Designing a minibinder against an IS66 family transposase

This site poses the problem of covering a broad, largely nonpolar surface of helices and strands while accommodating the charged side chains and backbone groups around it. The target is an IS66 family transposase from Enterobacteriaceae, possibly just one domain, and the binder is a helical protein of 91 residues. All structures and binding outcomes here are computational estimates, and none has been measured.

Target sequence: MAETLGEQYDPVLPSALRQSSARKPLPASLPRETRVIRPEEECCPACGGELSSLGCDVSEQLELISSAFKVIETQRPKLACCRCDHIVQAPVPSKPIARSYAGAGLLAHVVTGKYADHLPLYRQSEIYRRQGVELSRATLGRWTGAVAELLEPLYDVLRQYVLMPGKVHADDIPVPVQEPGSGKTRTARLWVYVRDDRNAGSQMPPAVWFAYSPDRKGIHPQNHLAGYSGVLQADAYGGYRALYESGRITEAACMAHARRKNPRCACKSAHRHHHGSPAAYR

Starting binder: MSEEEIEEEIRRFKNERELLAFLLKLSLEKYHEIRSIDLKSLEKLLKNPPDPHYIQKFLRFVNVVIVFIFSDDDDDELSDLIDDYFDYLRR

Modelled complex:
């Protein structure tokens, strides 16, 4: 146990003075439900006089509001003319994901839970089952795939933004992957492409685009950077050689190296071991 | 929802988790606009976002979703690696 902690070395201070007895307010952004508890007395119990306000003691509780499932039932009545038997009916509404009975809110909840909260689909399946809704891991998996397909145009345009002519930083980060049943481990790659023109005085906001590949073969950055013309700042990786020889792409390592005082400012290279391609998410 | 109502809803969200879920839900509801998005539209959105903090976070989240789906990986290590890299770049 460390004796150097300041709290342990200041024992003469009363606990109330060292620590505020009042808790910090709970976040102001959360909705408030106010409950007022008034005394039962309408008049002073000692003298019968009128009571007047002397302030209010306030305490706060953090409480959780449960979510729930609902069923949206869409009815499309058929109407027939009594005279000629012509039939009218509203058309079927379009859906963002064909053949899915999941509403957009449920789809967003599943995907955000999986990828922002790290809540695996098998665990989500168990959670929903306890709520009386049977959703298999396989069904949830198909939904996340369909959502990814719908987001792909946005992902592709983000690639276009990052890879406009100019200067792009490239990085690759290793991703160890265990192959079940074989006992083997392979090294996949997360490829990172960064646009940040602020040092060149541009008002374009910076952005980043990721791609994933099962290995580190040079074909992956060749596909990622297809059509790109400009400067590429990256580590000395042999897989970029074909790109530099293409005439479209200029290697920037010697310029960046000459301006820095030491190659040991390579904290990015400590993470450079992996790749991926977004075009394969079909 | 009108564009003004969308901007108002974005300002009402007080935490990233709820905002990501809202933006994803909105993208699913407006899938025709997502399917037709082009570079000029993205540039306009990035330069004049309804909220400067959340559009960038949403685009980062889209990156994550695509990468995880392509990787077929449920591993928290990949997610942590991506989060660490974004934090490093922000500095």
């Amino acid at each position: 146990m460390a004796e150097t902690l300041g709290e342990q070395y200041d024992p003469v201070l009363p606990s109330a003075l060292r620590q505020s007895s009042a808790r910090k307010p709970l976040p102001a952004s959360l909705p408030r439900e106010t409950r007022v508890i008034r005394p039962e007395e309408e008049c002073c119990p000692a003298c019968g006089g009128e009571l007047s306000s002397l302030g209010c003691d306030v305490s706060e509780q953090l409480e959780l509001i449960s979510s729930a499932f609902k069923v949206i039932e869409t009815q499309r009545p058929k109407l027939a003319c009594c005279r000629c038997d012509h039939i009218v009916q509203a058309p079927v509404p379009s859906k963002p994901i064909a053949r899915s009975y999941a509403g957009a809110g449920l789809l967003a909840h599943v995907v955000t839970g999986k990828y922002a909260d790290h809540l695996p689909l098998y665990r989500q399946s168990e959670i929903y089952r306890r709520q009386g809704v049977e959703l298999s891991r396989a069904t949830l998996g198909r939904w996340t795939g369909a959502v990814a397909e719908l987001l792909e145009p946005l992902y592709d345009v983000l690639r276009q933004y990052v890879l406009m002519p100019g200067k792009v930083h490239a990085d690759d980060i290793p991703v160890p992957v265990q192959e079940p049943g074989s006992g083997k481990t392979r090294t996949a790659r997360l490829w990172v492409y960064v646009r940040d023109d602020r040092n060149a005085g541009s008002q374009m906001p910076p952005a980043v685009w990721f791609a994933y590949s099962p290995d580190r073969k040079g074909i992956h950055p060749q596909n990622h950077l297809a059509g790109y013309s400009g400067v590429l700042q990256a580590d000395a990786y042999g897989g970029y050689r074909a790109l530099y020889e293409s005439g479209r792409i200029t290697e920037a390592a010697c310029m960046a190296h000459a301006r820095r005082k030491n190659p040991r400012c390579a904290c990015k290279s400590a993470h450079r071991h992996h790749h991926g391609s977004p075009a394969a998410y079909r | 929802m009108s564009e003004e109502e969308i901007e108002e809803e974005i300002r009402r969200f007080k935490n990233e988790r709820e905002l990501l879920a809202f933006l994803l839900k909105l993208s699913l509801e407006k899938y025709h606009e997502i399917r037709s998005i082009d570079l000029k539209s993205l540039e306009k959105l990035l330069k004049n976002p309804p909220d400067p903090h959340y559009i960038q976070k949403f685009l980062r989240f889209v990156n994550v979703v695509i990468v995880f789906i392509f990787s077929d990986d449920d591993d928290d290590e990949l997610s942590d690696l991506i989060d660490d890299y974004f934090d490093y770049l922000r500095r």

Replacements are always in the binder, and any residue numbered above 91 belongs to the target. Each variant is made from the running best, initially the starting binder, and changes several positions, so no single replacement can be given the credit or blame.

1. Does L45->P + Q56->I + D83->S leave the binder binding better or worse than the running best? Prediction: better. In helix 4, Q56 gives up a hydrogen bond to the backbone of target P206, and I56 lies against Y161 instead. Covering that aromatic ring may be worth more than the polar bond. Positions 45 and 83 make no steady contact before or after. All three replacements carry forward.

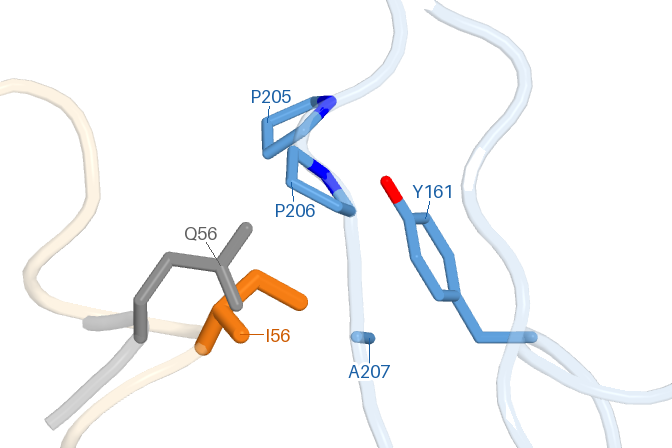
Q56->I near target Y161, P205 and P206, with the old side chain gray, the new one orange and target residues blue. Throughout, dashed lines are the polar contacts of just the one model drawn; the discussion ignores those that don't recur across predictions.

2. Might the L59->Y + S71->T + D87->Q variant be expected to bind more poorly? Prediction: yes, much more poorly. Y59 meets the same nonpolar target residues as leucine, L154, V157 and L158, though its larger, polar-tipped ring may fit less comfortably. T71 loses the serine's contact with Y212, while position 87 stays off the interface. The running best stands.

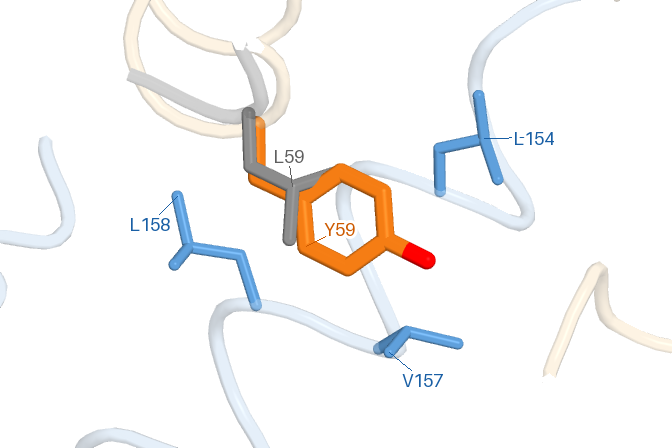
L59->Y beside target L154, V157 and L158.

3. Imagine a binder differing from the running best only by R60->H + F68->H + L81->I. How would its affinity compare? Prediction: higher. R60 only grazes target L158, whereas H60 sits against L158, A207 and V208 and hydrogen-bonds to the V208 backbone. A compact ring that both packs and bonds plausibly suits this strand. H68 keeps the contact with Y115, and I81 that with I173. This variant becomes the running best.

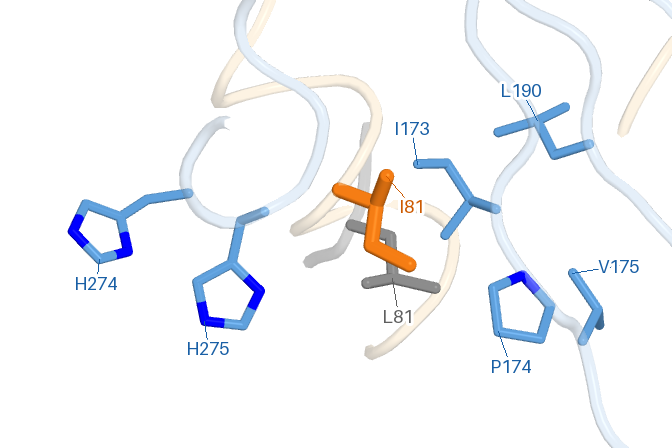
L81->I near target I173, V175 and L190.

4. After L24->I + E29->D + H68->S, does the binder attach better than before? Prediction: no, far less well. In helix 2, L24 reaches target A108, V111 and L151, but I24 keeps only A108, perhaps because branching near the backbone shortens its reach. D29 merely brushes A104, on which glutamate rested, and S68 still touches Y115. None is kept.

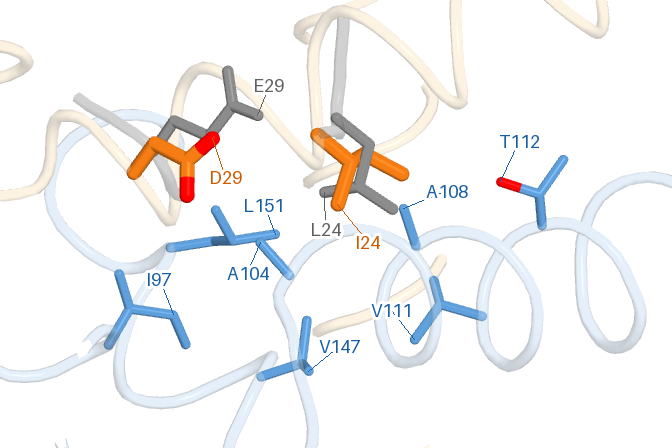
L24->I + E29->D near target A104, A108, V111 and L151.

5. Does the E29->I + L59->F + N63->W variant hold the target more or less tightly than the running best? Prediction: much less tightly, and no reliable bound arrangement emerges, so the new contacts are unknown. In the running best, N63 nestles against target Y155, L158 and F210 and hydrogen-bonds to the F210 backbone. Large rings there and at neighboring position 59 may crowd helix 4 off the surface. The variant is dropped.

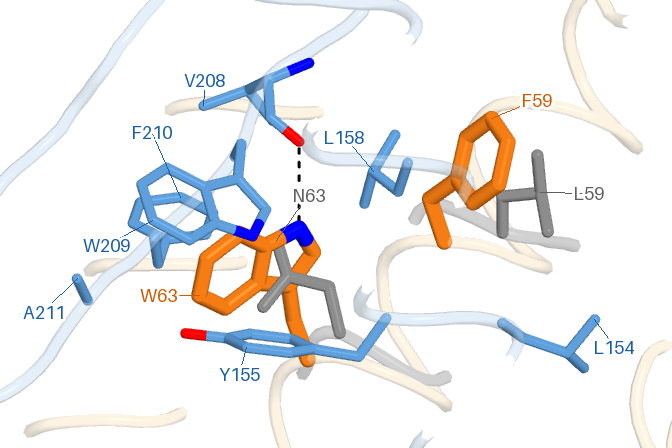
N63->W + L59->F near target L154, Y155, L158 and F210.

6. Should H60->M + F61->L + D74->L be expected to weaken binding? Prediction: yes, greatly. M60 retains histidine's packing but cannot make its side-chain hydrogen bond. L61 loses the phenyl ring's contacts with target T112, Y115 and A116, and L74 forfeits a loop salt bridge to K114. Any of these losses could contribute. The running best is unchanged.

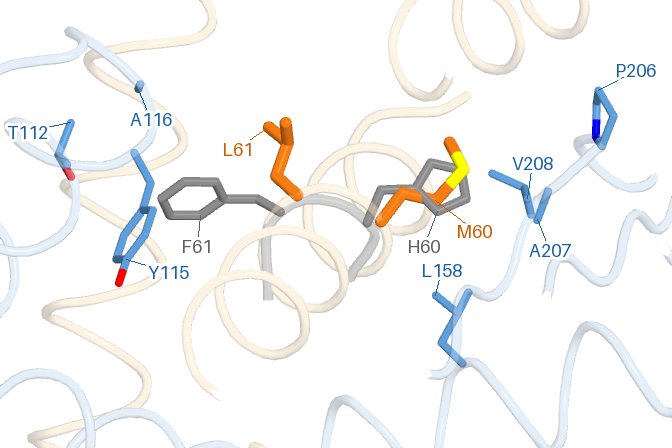
H60->M + F61->L near target T112, Y115, A116 and V208.

7. Picture the running best with R17->L + L28->F + F58->M. How would its affinity compare? Prediction: far lower. L17 cannot keep arginine's salt bridge to target D117. F28 leaves L107 and V147 for I97 and A104, while M58 loses L154. The binder shifts on the target, possibly because the ring does not fit leucine's place. The variant is set aside.

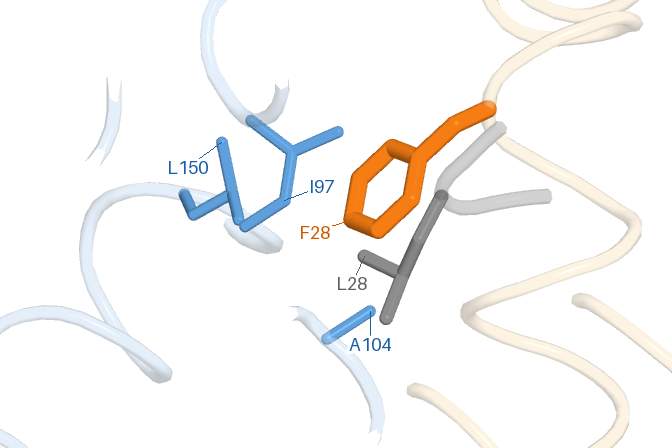
L28->F near target I97, A104 and L150, with the old binder laid onto the new pose.

8. Does L59->I + I69->T + D74->S make the binder attach better? Prediction: no, much less well. I59 keeps target L158 but loses L154 and V157, suggesting that shape matters as well as hydrophobicity. The smaller T69 holds A148 but loses Y115 and T144, and uncharged S74 gives up the K114 salt bridge. Nothing carries forward.

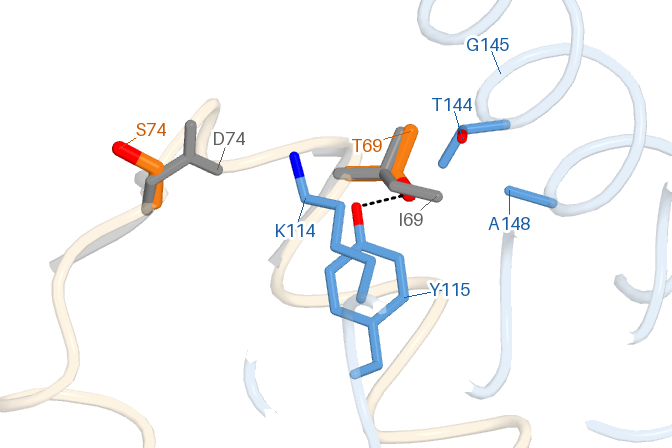
I69->T + D74->S near target K114, Y115, T144 and A148.

9. Will K25->V + I34->F + F61->M leave the binder gripping the target better or worse than the running best? Prediction: worse. All three positions lose steady contact: 25 with target A104 and G105, 34 with L154, and 61 with T112, Y115 and A116. The binder shifts, and new polar links from its D72 to K114 and D76 to H118 may partly compensate. The running best stays.

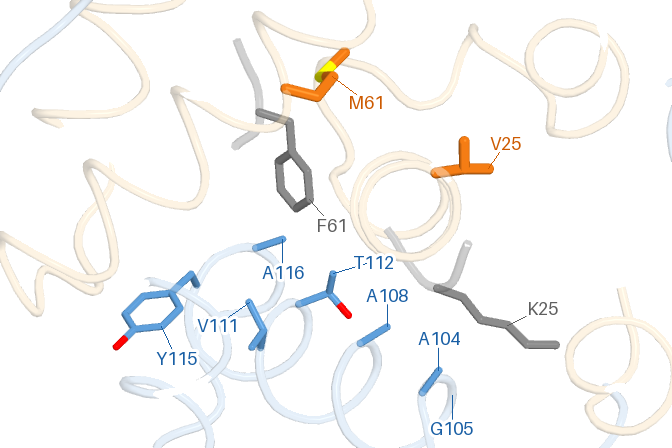
F61->M + K25->V near target A104, G105, T112 and Y115.

10. Might R17->T + I69->L + I82->W bind more poorly? Prediction: yes, by a wide margin. T17 hydrogen-bonds to target D117 but lacks the charge for a salt bridge, and L69 no longer touches Y115. In helix 5, W82 adds L190 to the existing F210 contact, evidently without rescuing the combination. These replacements are discarded.

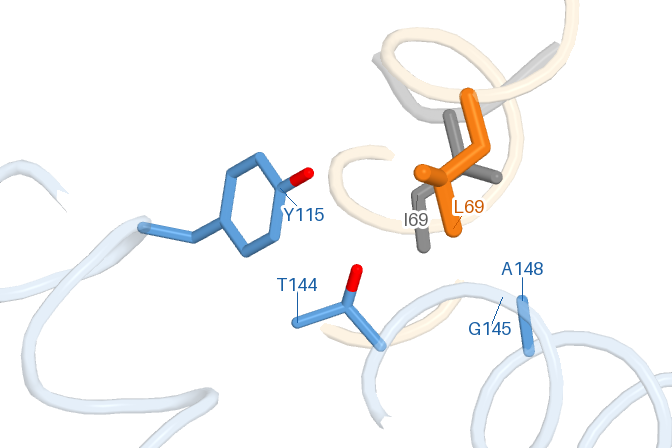
I69->L near target Y115, T144 and A148.

11. Suppose the only changes are E29->D + Y85->W + L89->M. How would affinity compare? Prediction: much lower. W85 extends tyrosine's contacts to target I173, P278 and Y281, and D29 trades A104 for K95 and a hydrogen bond to the I97 backbone. M89, however, loses V208 and a backbone hydrogen bond to R198. The binder shifts and L24 leaves V111, so the local gains may come at the cost of the overall fit. The running best remains.

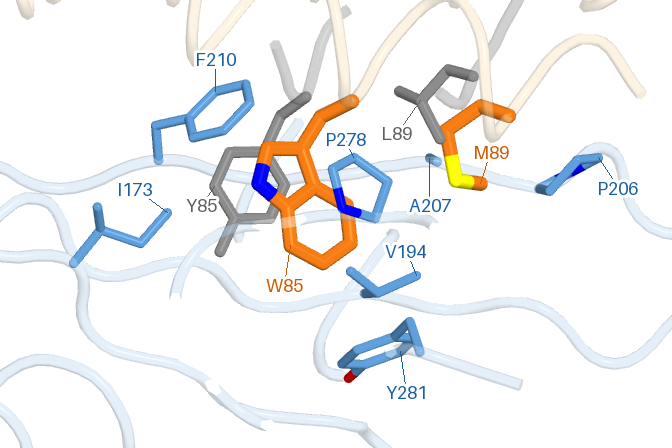
Y85->W + L89->M near target I173, V194, F210 and Y281.

12. After L24->V + L28->F + Y31->W, does the binder attach better? Prediction: no, far less well. V24 touches only target A104, abandoning leucine's partners, and F28 again loses V147. W31 keeps L150 but loses P96 and tyrosine's hydrogen bond to the K95 backbone. Helix 2 seems sensitive to size changes in either direction. The variant is not kept.

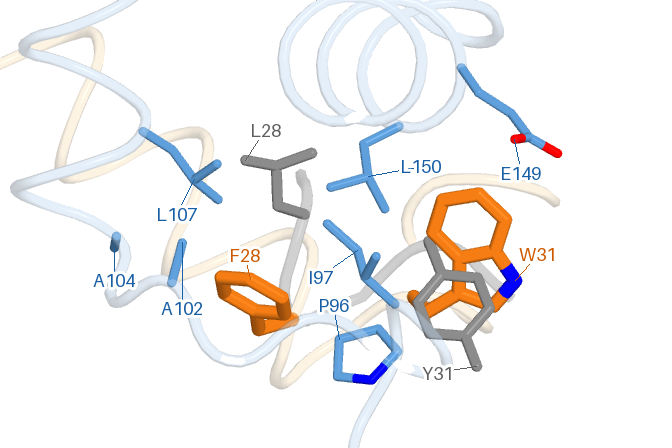
L28->F + Y31->W near target P96, A104, L107 and L150, with the old binder laid onto the new pose.

13. With Y31->F + I34->T + I69->L in place, is the binder's hold on the target stronger or weaker than that of the running best? Prediction: much weaker. Lacking the hydroxyl, F31 loses the bond to target K95 and, like tryptophan, retains only L150. The more polar T34 comes away from L154, and L69 again misses Y115. The running best is retained.

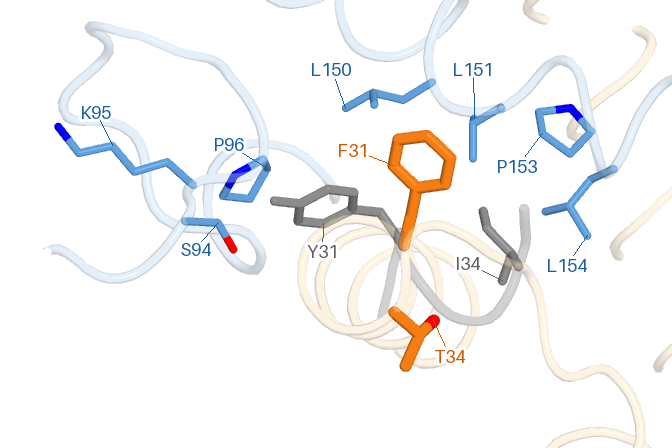
Y31->F + I34->T near target K95, P96, L150 and L154.

14. Would L28->E + R35->K + I37->F be expected to bind more poorly? Prediction: yes, far more poorly. E28 loses target L107 and V147 and just skims L150, as might be expected of a charge facing nonpolar residues. In the loop, F37 loses P153, L154 and V157, although K35 picks up P153 and V157. The binder shifts and the R17 salt bridge breaks. The variant is dropped.

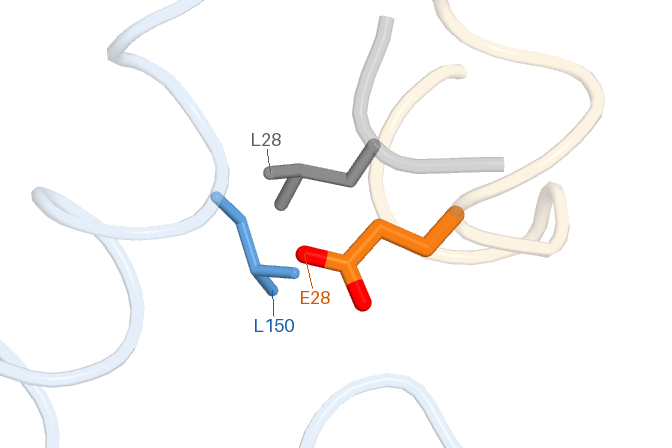
L28->E beside target L150, with the old binder laid onto the new pose.

The overall best is variant 3, which carries L45->P + Q56->I + R60->H + F68->H + L81->I + D83->S. It has a confidently modelled interface and is predicted to bind far better than the starting binder.

Final binder: MSEEEIEEEIRRFKNERELLAFLLKLSLEKYHEIRSIDLKSLEKPLKNPPDPHYIIKFLHFVNVVIVHIFSDDDDDELSDIISDYFDYLRR

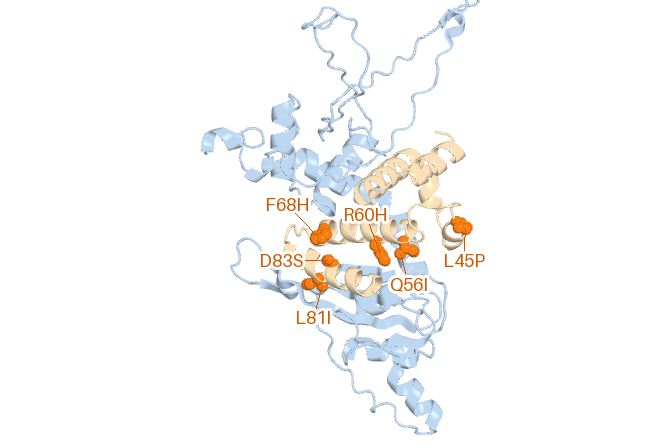
The final complex, with the target pale blue, the binder pale orange and side chains that differ from the start as orange spheres.

The predictions favor closely fitted nonpolar side chains against the target's helices: leucine at binder positions 24, 28 and 59, isoleucine at 34, 37, 56 and 69, and phenylalanine at 61. Along the target's strands, they favor H60 and N63 bonding to the backbone of V208 and F210, with I82, Y85 and L89 covering nearby nonpolar residues. Around the rim, they favor Y31 bonding to the K95 backbone, a positive charge at 17 for D117 and a negative one at 74 for K114. With the caution that these replacements were only tried in groups, they argue against larger rings at 28, 59, 63 and 85, branching near the backbone at 24 and 59, a charge at 28, and removal of the ring at 61 or either salt bridge.